User: How can a binder cover a mostly helical site where exposed tryptophan, methionine, leucine and phenylalanine lie among charged side chains? The target is chicken interferon lambda-3, and the binder is an 89-residue miniprotein.

Target: FPQVTPKKSCSLSKYQFPAPLELKAVWRMKEQFEDIMLLTNRKCNTRLFHRKWDIAELSVPDRITLVEAELDLTITVLTNPTTQRLAETCQQPLAFLTQVQEDLRDCLALEAPSHQPSGKLRHWLQKLKTAKKKETAGCLEASAILHIFQVLNDLRCAAQREDCT

Starting binder: SEEFLRKQIRRALEGLEDDDLDAAFEILDSKIEAEELGLLEPLKAILSFASFSNLMPKEEARRILEKGIEDPFGFQERFKRIKEAYFNQ

Modelled complex:
């Protein structure tokens, strides 16, 4: 059967170059969190987002699935921040990331509705699911915020679709 | 000692050449000890740079990192100026 090409692809092109205001808001939140983190004594798994493979090795549906999972954790922790200072700075980043998550979910539903994660992505997603149950809320927050620009770079890669080195 | 501090900062920066944050994270596993050794602010700058470098061309990030390895104590101030220029235009 010839594959029916959608007449319109989902539009993620705006995430190849996220708006400067949104990047500045995320950067400001991260800077404030780092100040808070330096004042607390936590023992956390800071390698939660670590992976041995490059996102560029994944198919585009896998890249979108990966970023959606990263955003799901990040949005969850930003919705319940551990300090009042973070609660104030995370509002604009949270709104932005929520819109990104919605766009990614819509894109998967439109272009790859039956997509299943590849084996290495599925193993990484299981690691993330286990960590959500094992790690404290504060450690999940630290992991998500410390890696937020890695998540945004992963988003750029998913939006570029083909080559994202 | 000053030599110890320089060595630890250089070690963390050298890890970034290979996209490896293990040295920085190992030092931060004991934030009280890192604070007593004067490493918290330098390590914060290194972690911030690892994230911020995703907003610039890879060659530019590499040059900044190489300069930091040559002059570990100067890295924090140079990166601060780069961040300010990027976000304040």
């Amino acid at each position: 059967f010839p594959q029916v090409t959608p007449k319109k692809s989902c539009s993620l092109s705006k995430y190849q170059f996220p708006a400067p205001l949104e990047l500045k808001a995320v950067w400001r939140m991260k800077e404030q969190f780092e100040d808070i983190m330096l004042l607390t004594n936590r023992k956390c798994n800071t390698r939660l987002f670590h992976r041995k493979w490059d996102i560029a090795e994944l198919s585009v549906p896998d890249r979108i699935t990966l970023v959606e999972a990263e955003l799901d954790l990040t949005i969850t922790v930003l919705t319940n921040p551990t300090t009042q200072r973070l609660a104030e700075t995370c509002q604009q980043p949270l709104a932005f990331l929520t819109q990104v998550q919605e766009d990614l979910r819509d894109c998967l539903a439109l272009e790859a509705p039956s997509h299943q994660p590849s084996g290495k992505l599925r193993h990484w997603l299981q690691k993330l699911k286990t960590a959500k149950k094992k790690e404290t809320a504060g450690c999940l927050e630290a992991s998500a915020i410390l890696h937020i620009f890695q998540v945004l770079n992963d988003l750029r890669c998913a939006a570029q679709r083909e080559d994202c080195t | 000692s000053e030599e110890f501090l320089r060595k630890q900062i250089r070690r963390a920066l050298e890890g970034l050449e290979d996209d490896d944050l293990d040295a920085a994270f190992e030092i931060l596993d004991s934030k009280i000890e890192a604070e007593e050794l004067g490493l918290l602010e330098p390590l914060k700058a290194i972690l911030s740079f690892a994230s911020f470098s995703n907003l610039m061309p890879k060659e530019e990030a590499r040059r900044i990192l190489e300069k930091g390895i040559e002059d570990p104590f100067g890295f924090q101030e140079r990166f601060k100026r780069i961040k300010e220029a990027y976000f304040n235009q």

Expert: It has to bury greasy surface without leaving charges stranded. Every structure and binding outcome here is computed, not measured.

User: What about mutating the binder's aspartate 29 to glycine and asparagine 54 to aspartate? Asp29, in helix 2, grazes target Arg42 and Lys43; Asn54, in helix 3, grazes target Phe149, Gln150 and Asn153.

Expert: This mutant is predicted to bind worse than the start, with no reliable placement. Glycine may loosen the helix, or aspartate may be costly to bury.

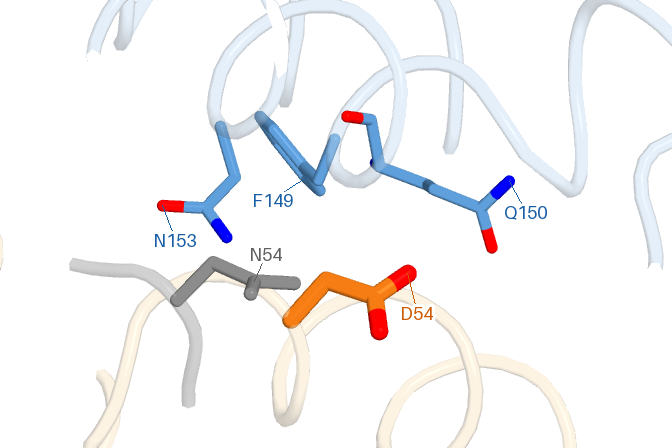
Asparagine 54 to aspartate (old side chain gray, new orange), with target Phe149, Gln150 and Asn153 in blue. These views use one predicted model apiece and draw its polar contacts as dashes; the discussion ignores those that don't recur across predictions.

User: Serine 51 to tyrosine, with phenylalanine 87 to tyrosine? Ser51, in helix 3, meets target Lys30; Phe87, in helix 5, rests against target Leu23, Lys24 and Trp27.

Expert: Predicted binding is weaker, and the pose is uncertain. Either larger side chain might crowd its neighbors.

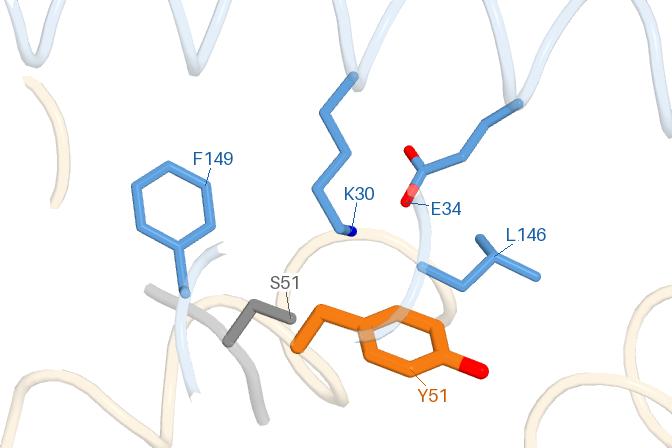
Serine 51 to tyrosine, with target Lys30, Glu34, Leu146 and Phe149.

User: And serine 51 to tyrosine with lysine 44 to tyrosine? Lys44, in helix 3, salt-bridges target Asp35 and touches Leu38.

Expert: The modelled interaction gets weaker, leaving no trustworthy contacts. Tyrosine cannot keep that salt bridge, though either mutation could be responsible.

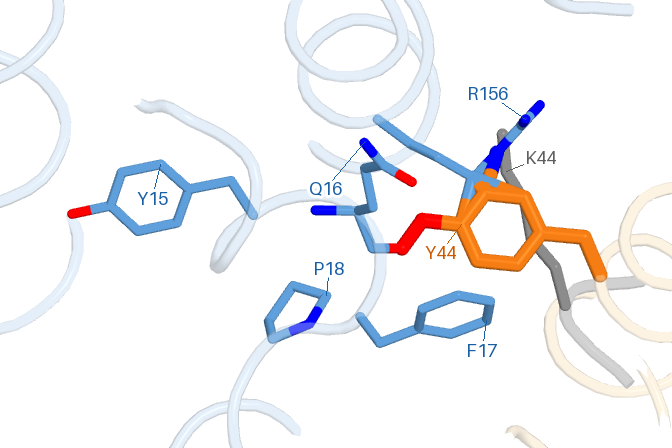
Lysine 44 to tyrosine, old binder overlaid on the new pose, with target Tyr15, Phe17 and Arg156.

User: Aspartate 22 to glutamate, plus phenylalanine 87 to isoleucine? Asp22, in helix 2, pairs with target Arg47.

Expert: Together they are predicted to weaken binding. No dependable pose emerges, but isoleucine may cover the Phe87 patch less fully than a ring.

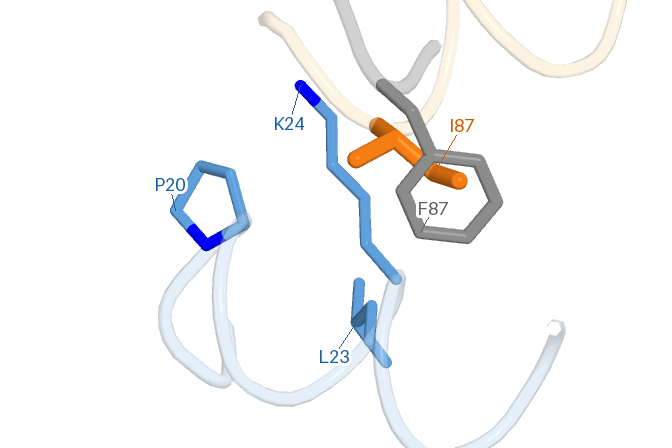
Phenylalanine 87 to isoleucine, old binder overlaid, with target Pro20, Leu23 and Lys24.

User: Leucine 40 to glutamate, leucine 55 to glycine and lysine 83 to glutamine? The helix 3 leucines touch target Leu38 and Phe149 respectively; Lys83, in helix 5, lies against target Trp27 and pairs with Glu31.

Expert: Predicted binding is weaker, so the start remains the running best. The placement is unreliable, plausibly because two hydrophobic side chains and a salt bridge go at once.

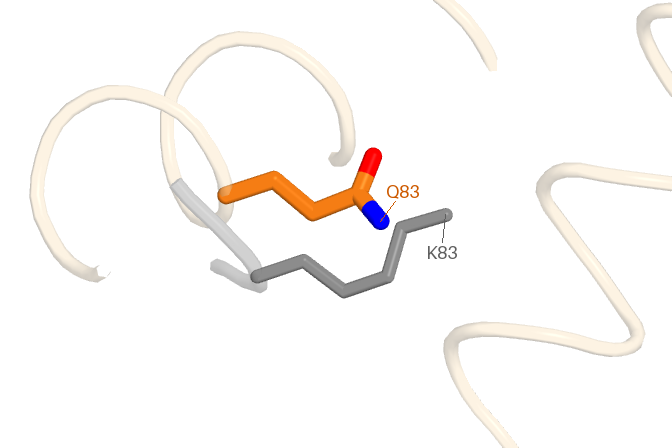
Lysine 83 to glutamine, old binder overlaid, with no target residue near enough to draw.

User: Phenylalanine 25 to glutamate, with asparagine 54 to lysine? Phe25, in helix 2, leans on target Thr46.

Expert: This mutant is predicted to bind far better and becomes the running best. The binder shifts: Lys54 lies against target Phe149, Glu25 only skims the target's Asn45–Arg47 loop, and binder Leu28 and Lys31 gain contacts around target Met37 and Leu38. Lysine's long, positively tipped chain may suit an aromatic neighbor, but neither mutation is tested alone.

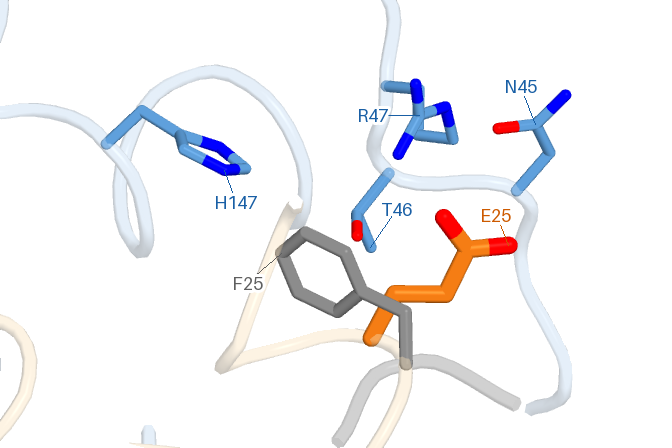
Phenylalanine 25 to glutamate, with target Asn45, Thr46, Arg47 and His147.

User: From there, leucine 21 to glutamine, glutamate 25 to tyrosine and leucine 28 to phenylalanine, all in helix 2? Leu21 brushes target Arg47; Leu28 covers target Met37 and Leu38.

Expert: The modelled interaction gets weaker. All three new residues reach target Leu146, but binder Lys31 loses contacts with target Leu38 and Thr40, which may outweigh the gains.

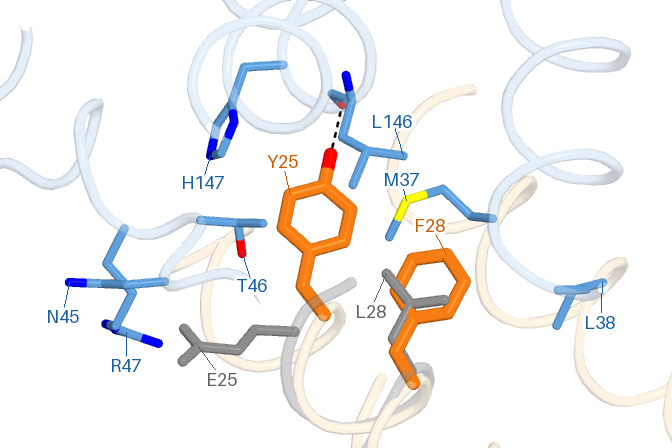
Glutamate 25 to tyrosine and leucine 28 to phenylalanine, with target Met37, Leu38, Leu146 and His147.

User: What about just leucine 21 to glutamine and leucine 28 to phenylalanine?

Expert: That is also predicted to bind worse, so a decline does not require Tyr25. Gln21 hydrogen-bonds to the backbone of target Arg51, and Phe28 trades target Leu38 for Leu146. Binder Lys31 loses its bond to target Met37, perhaps displaced by the ring.

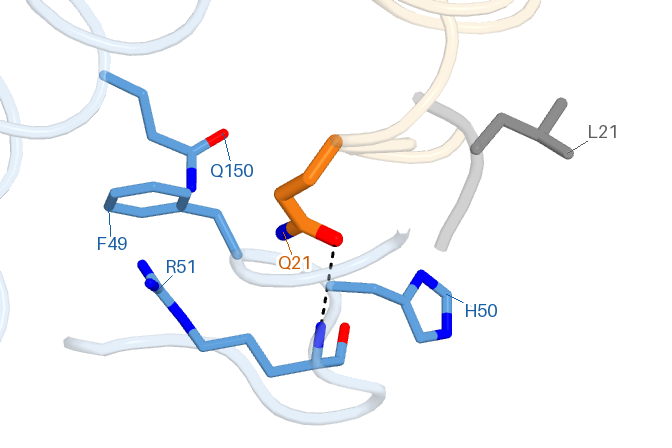
Leucine 21 to glutamine, old binder overlaid, with target His50, Arg51 and Gln150.

User: Leucine 21 to glutamate, lysine 44 to arginine and lysine 54 to arginine? Lys44 now touches target Glu31, Asp35 and Leu38, and Lys54 target Phe149.

Expert: These are predicted to weaken binding. Glu21 reaches target His147 and Gln150, while the arginines keep their partners except Glu31. The contacts offer no clear explanation.

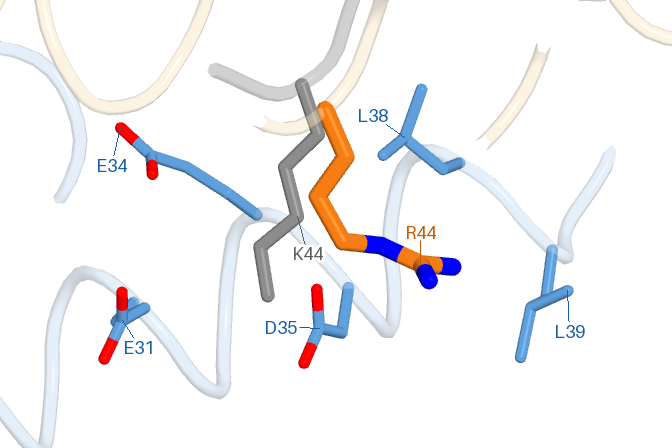
Lysine 44 to arginine, with target Glu31, Asp35 and Leu38.

User: Lysine 31 to aspartate, phenylalanine 52 to tyrosine and glutamine 89 to glutamate? Lys31, in helix 2, hydrogen-bonds to the target backbone at Met37 and Thr40. Phe52, in helix 3, meets target Trp27, and the terminal Gln89 grazes target Lys24.

Expert: Predicted binding is far weaker, with no credible pose. Aspartate cannot donate hydrogen bonds to backbone carbonyls, a plausible cause, though the other mutations may contribute.

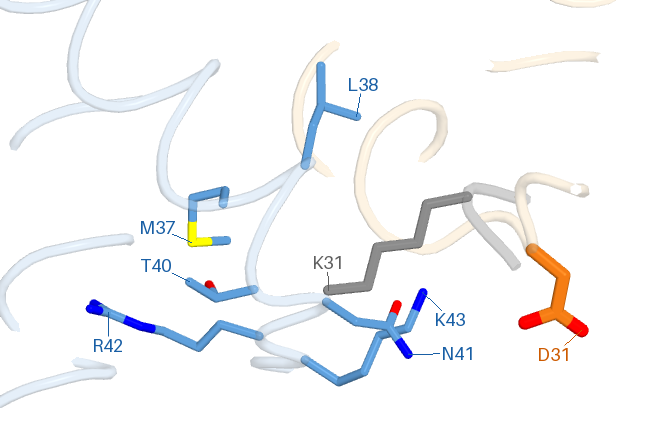
Lysine 31 to aspartate, with target Met37, Leu38 and Thr40.

User: Glutamate 25 to glutamine, beside the target loop, and phenylalanine 52 to valine, at target Trp27?

Expert: The modelled interaction gets slightly stronger, making this the running best. Gln25 skims target Cys44 and Thr46, while Val52 touches both Trp27 and Phe149. That added packing may help, or removing the charge may.

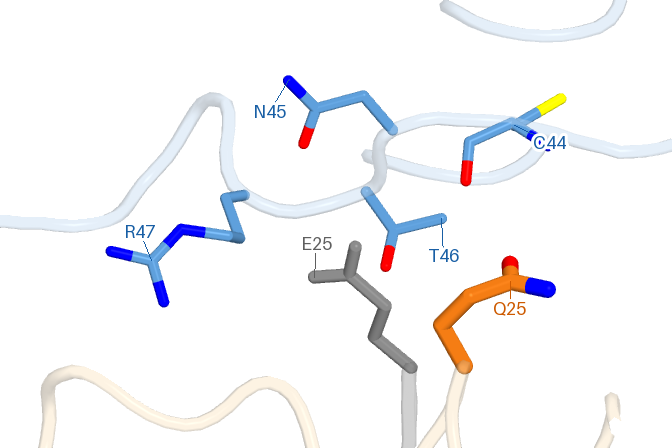
Glutamate 25 to glutamine, with target Cys44, Thr46 and Arg47.

User: Glutamine 25 to tyrosine, leucine 47 to valine and valine 52 to phenylalanine? Leu47, in helix 3, presses on target Glu34.

Expert: This mutant is predicted to bind slightly better and is carried forward. Tyr25 spans target Met37 and Leu146, Val47 eases away from Glu34, and Phe52 keeps only Trp27. Binder Asp20 gains a salt bridge to target Arg47. Tyrosine's hydrophobic packing may help, though its earlier appearance suggests that context matters.

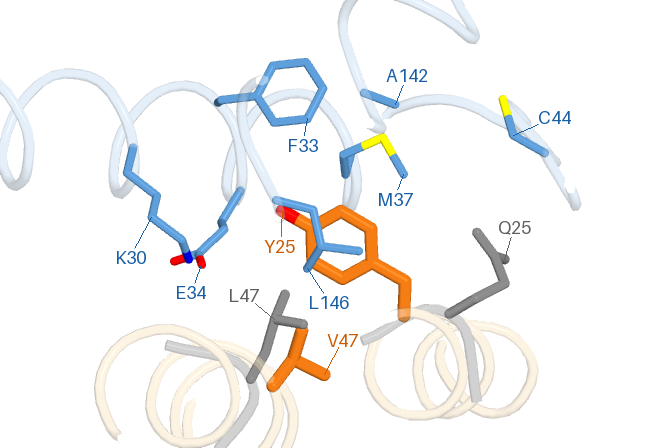
Glutamine 25 to tyrosine and leucine 47 to valine, with target Glu34, Met37 and Leu146.

User: Serine 48 to asparagine, serine 51 to tryptophan and phenylalanine 52 to methionine, all in helix 3? The serines hydrogen-bond to target Glu34 and Lys30 respectively; Ser48 and Phe52 touch target Trp27.

Expert: Predicted binding is weaker. The pose moves, with Asn48 bonding to target Lys30, Trp51 reaching target Leu146, His147 and Gln150, and Met52 meeting target Phe149. Tryptophan may displace binder Leu21, which loses Leu146 and His147.

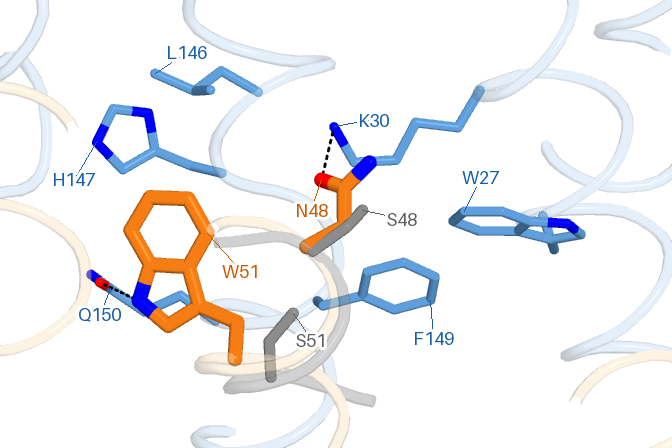
Serine 51 to tryptophan and serine 48 to asparagine, old binder overlaid, with target Trp27, Lys30 and Leu146.

User: Aspartate 22 to glutamate, with serine 48 to tryptophan? Asp22 sits against target Arg47, and Ser48 against target Trp27 and Glu34.

Expert: The modelled interaction gets far weaker. Glu22 adds target Thr46 and His147, and Trp48 keeps serine's partners. However, binder Lys31 loses its bond to target Met37, so the added bulk may disturb the fit elsewhere.

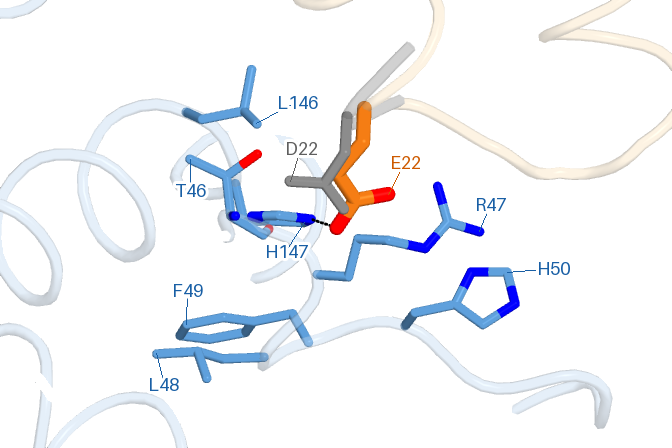
Aspartate 22 to glutamate, with target Thr46, Arg47 and His147.

User: Which design is best overall, and what does this target want?

Expert: The best carries phenylalanine 25 to tyrosine, leucine 47 to valine and asparagine 54 to lysine. It is predicted to bind far better than the start, with moderate confidence in its interface.

Final binder: SEEFLRKQIRRALEGLEDDDLDAAYEILDSKIEAEELGLLEPLKAIVSFASFSKLMPKEEARRILEKGIEDPFGFQERFKRIKEAYFNQ

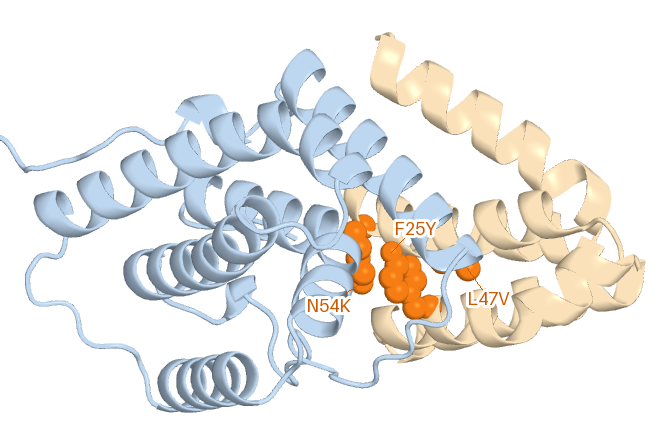
The final complex, target pale blue and binder pale orange, with side chains that differ from the start as orange spheres.

The predictions favor hydrophobic cover on three patches: binder Phe52, Phe79 and Phe87 around target Trp27; binder Tyr25, Leu28 and Leu40 over target Met37 and Leu38; and binder Leu21 and Leu55 at target Leu146 and Phe149. They also favor binder lysines: Lys31 for the target backbone, Lys44 and Lys83 for target Asp35 and Glu31, and Lys54 against target Phe149. The binder's acidic Asp20 and Glu26 pair with target Arg47.

Mutants that replace those lysines, or enlarge binder positions 22, 28, 48 or 51, are predicted to bind worse, even when they add contacts. Since mutations always come in groups here, each preference is an inference.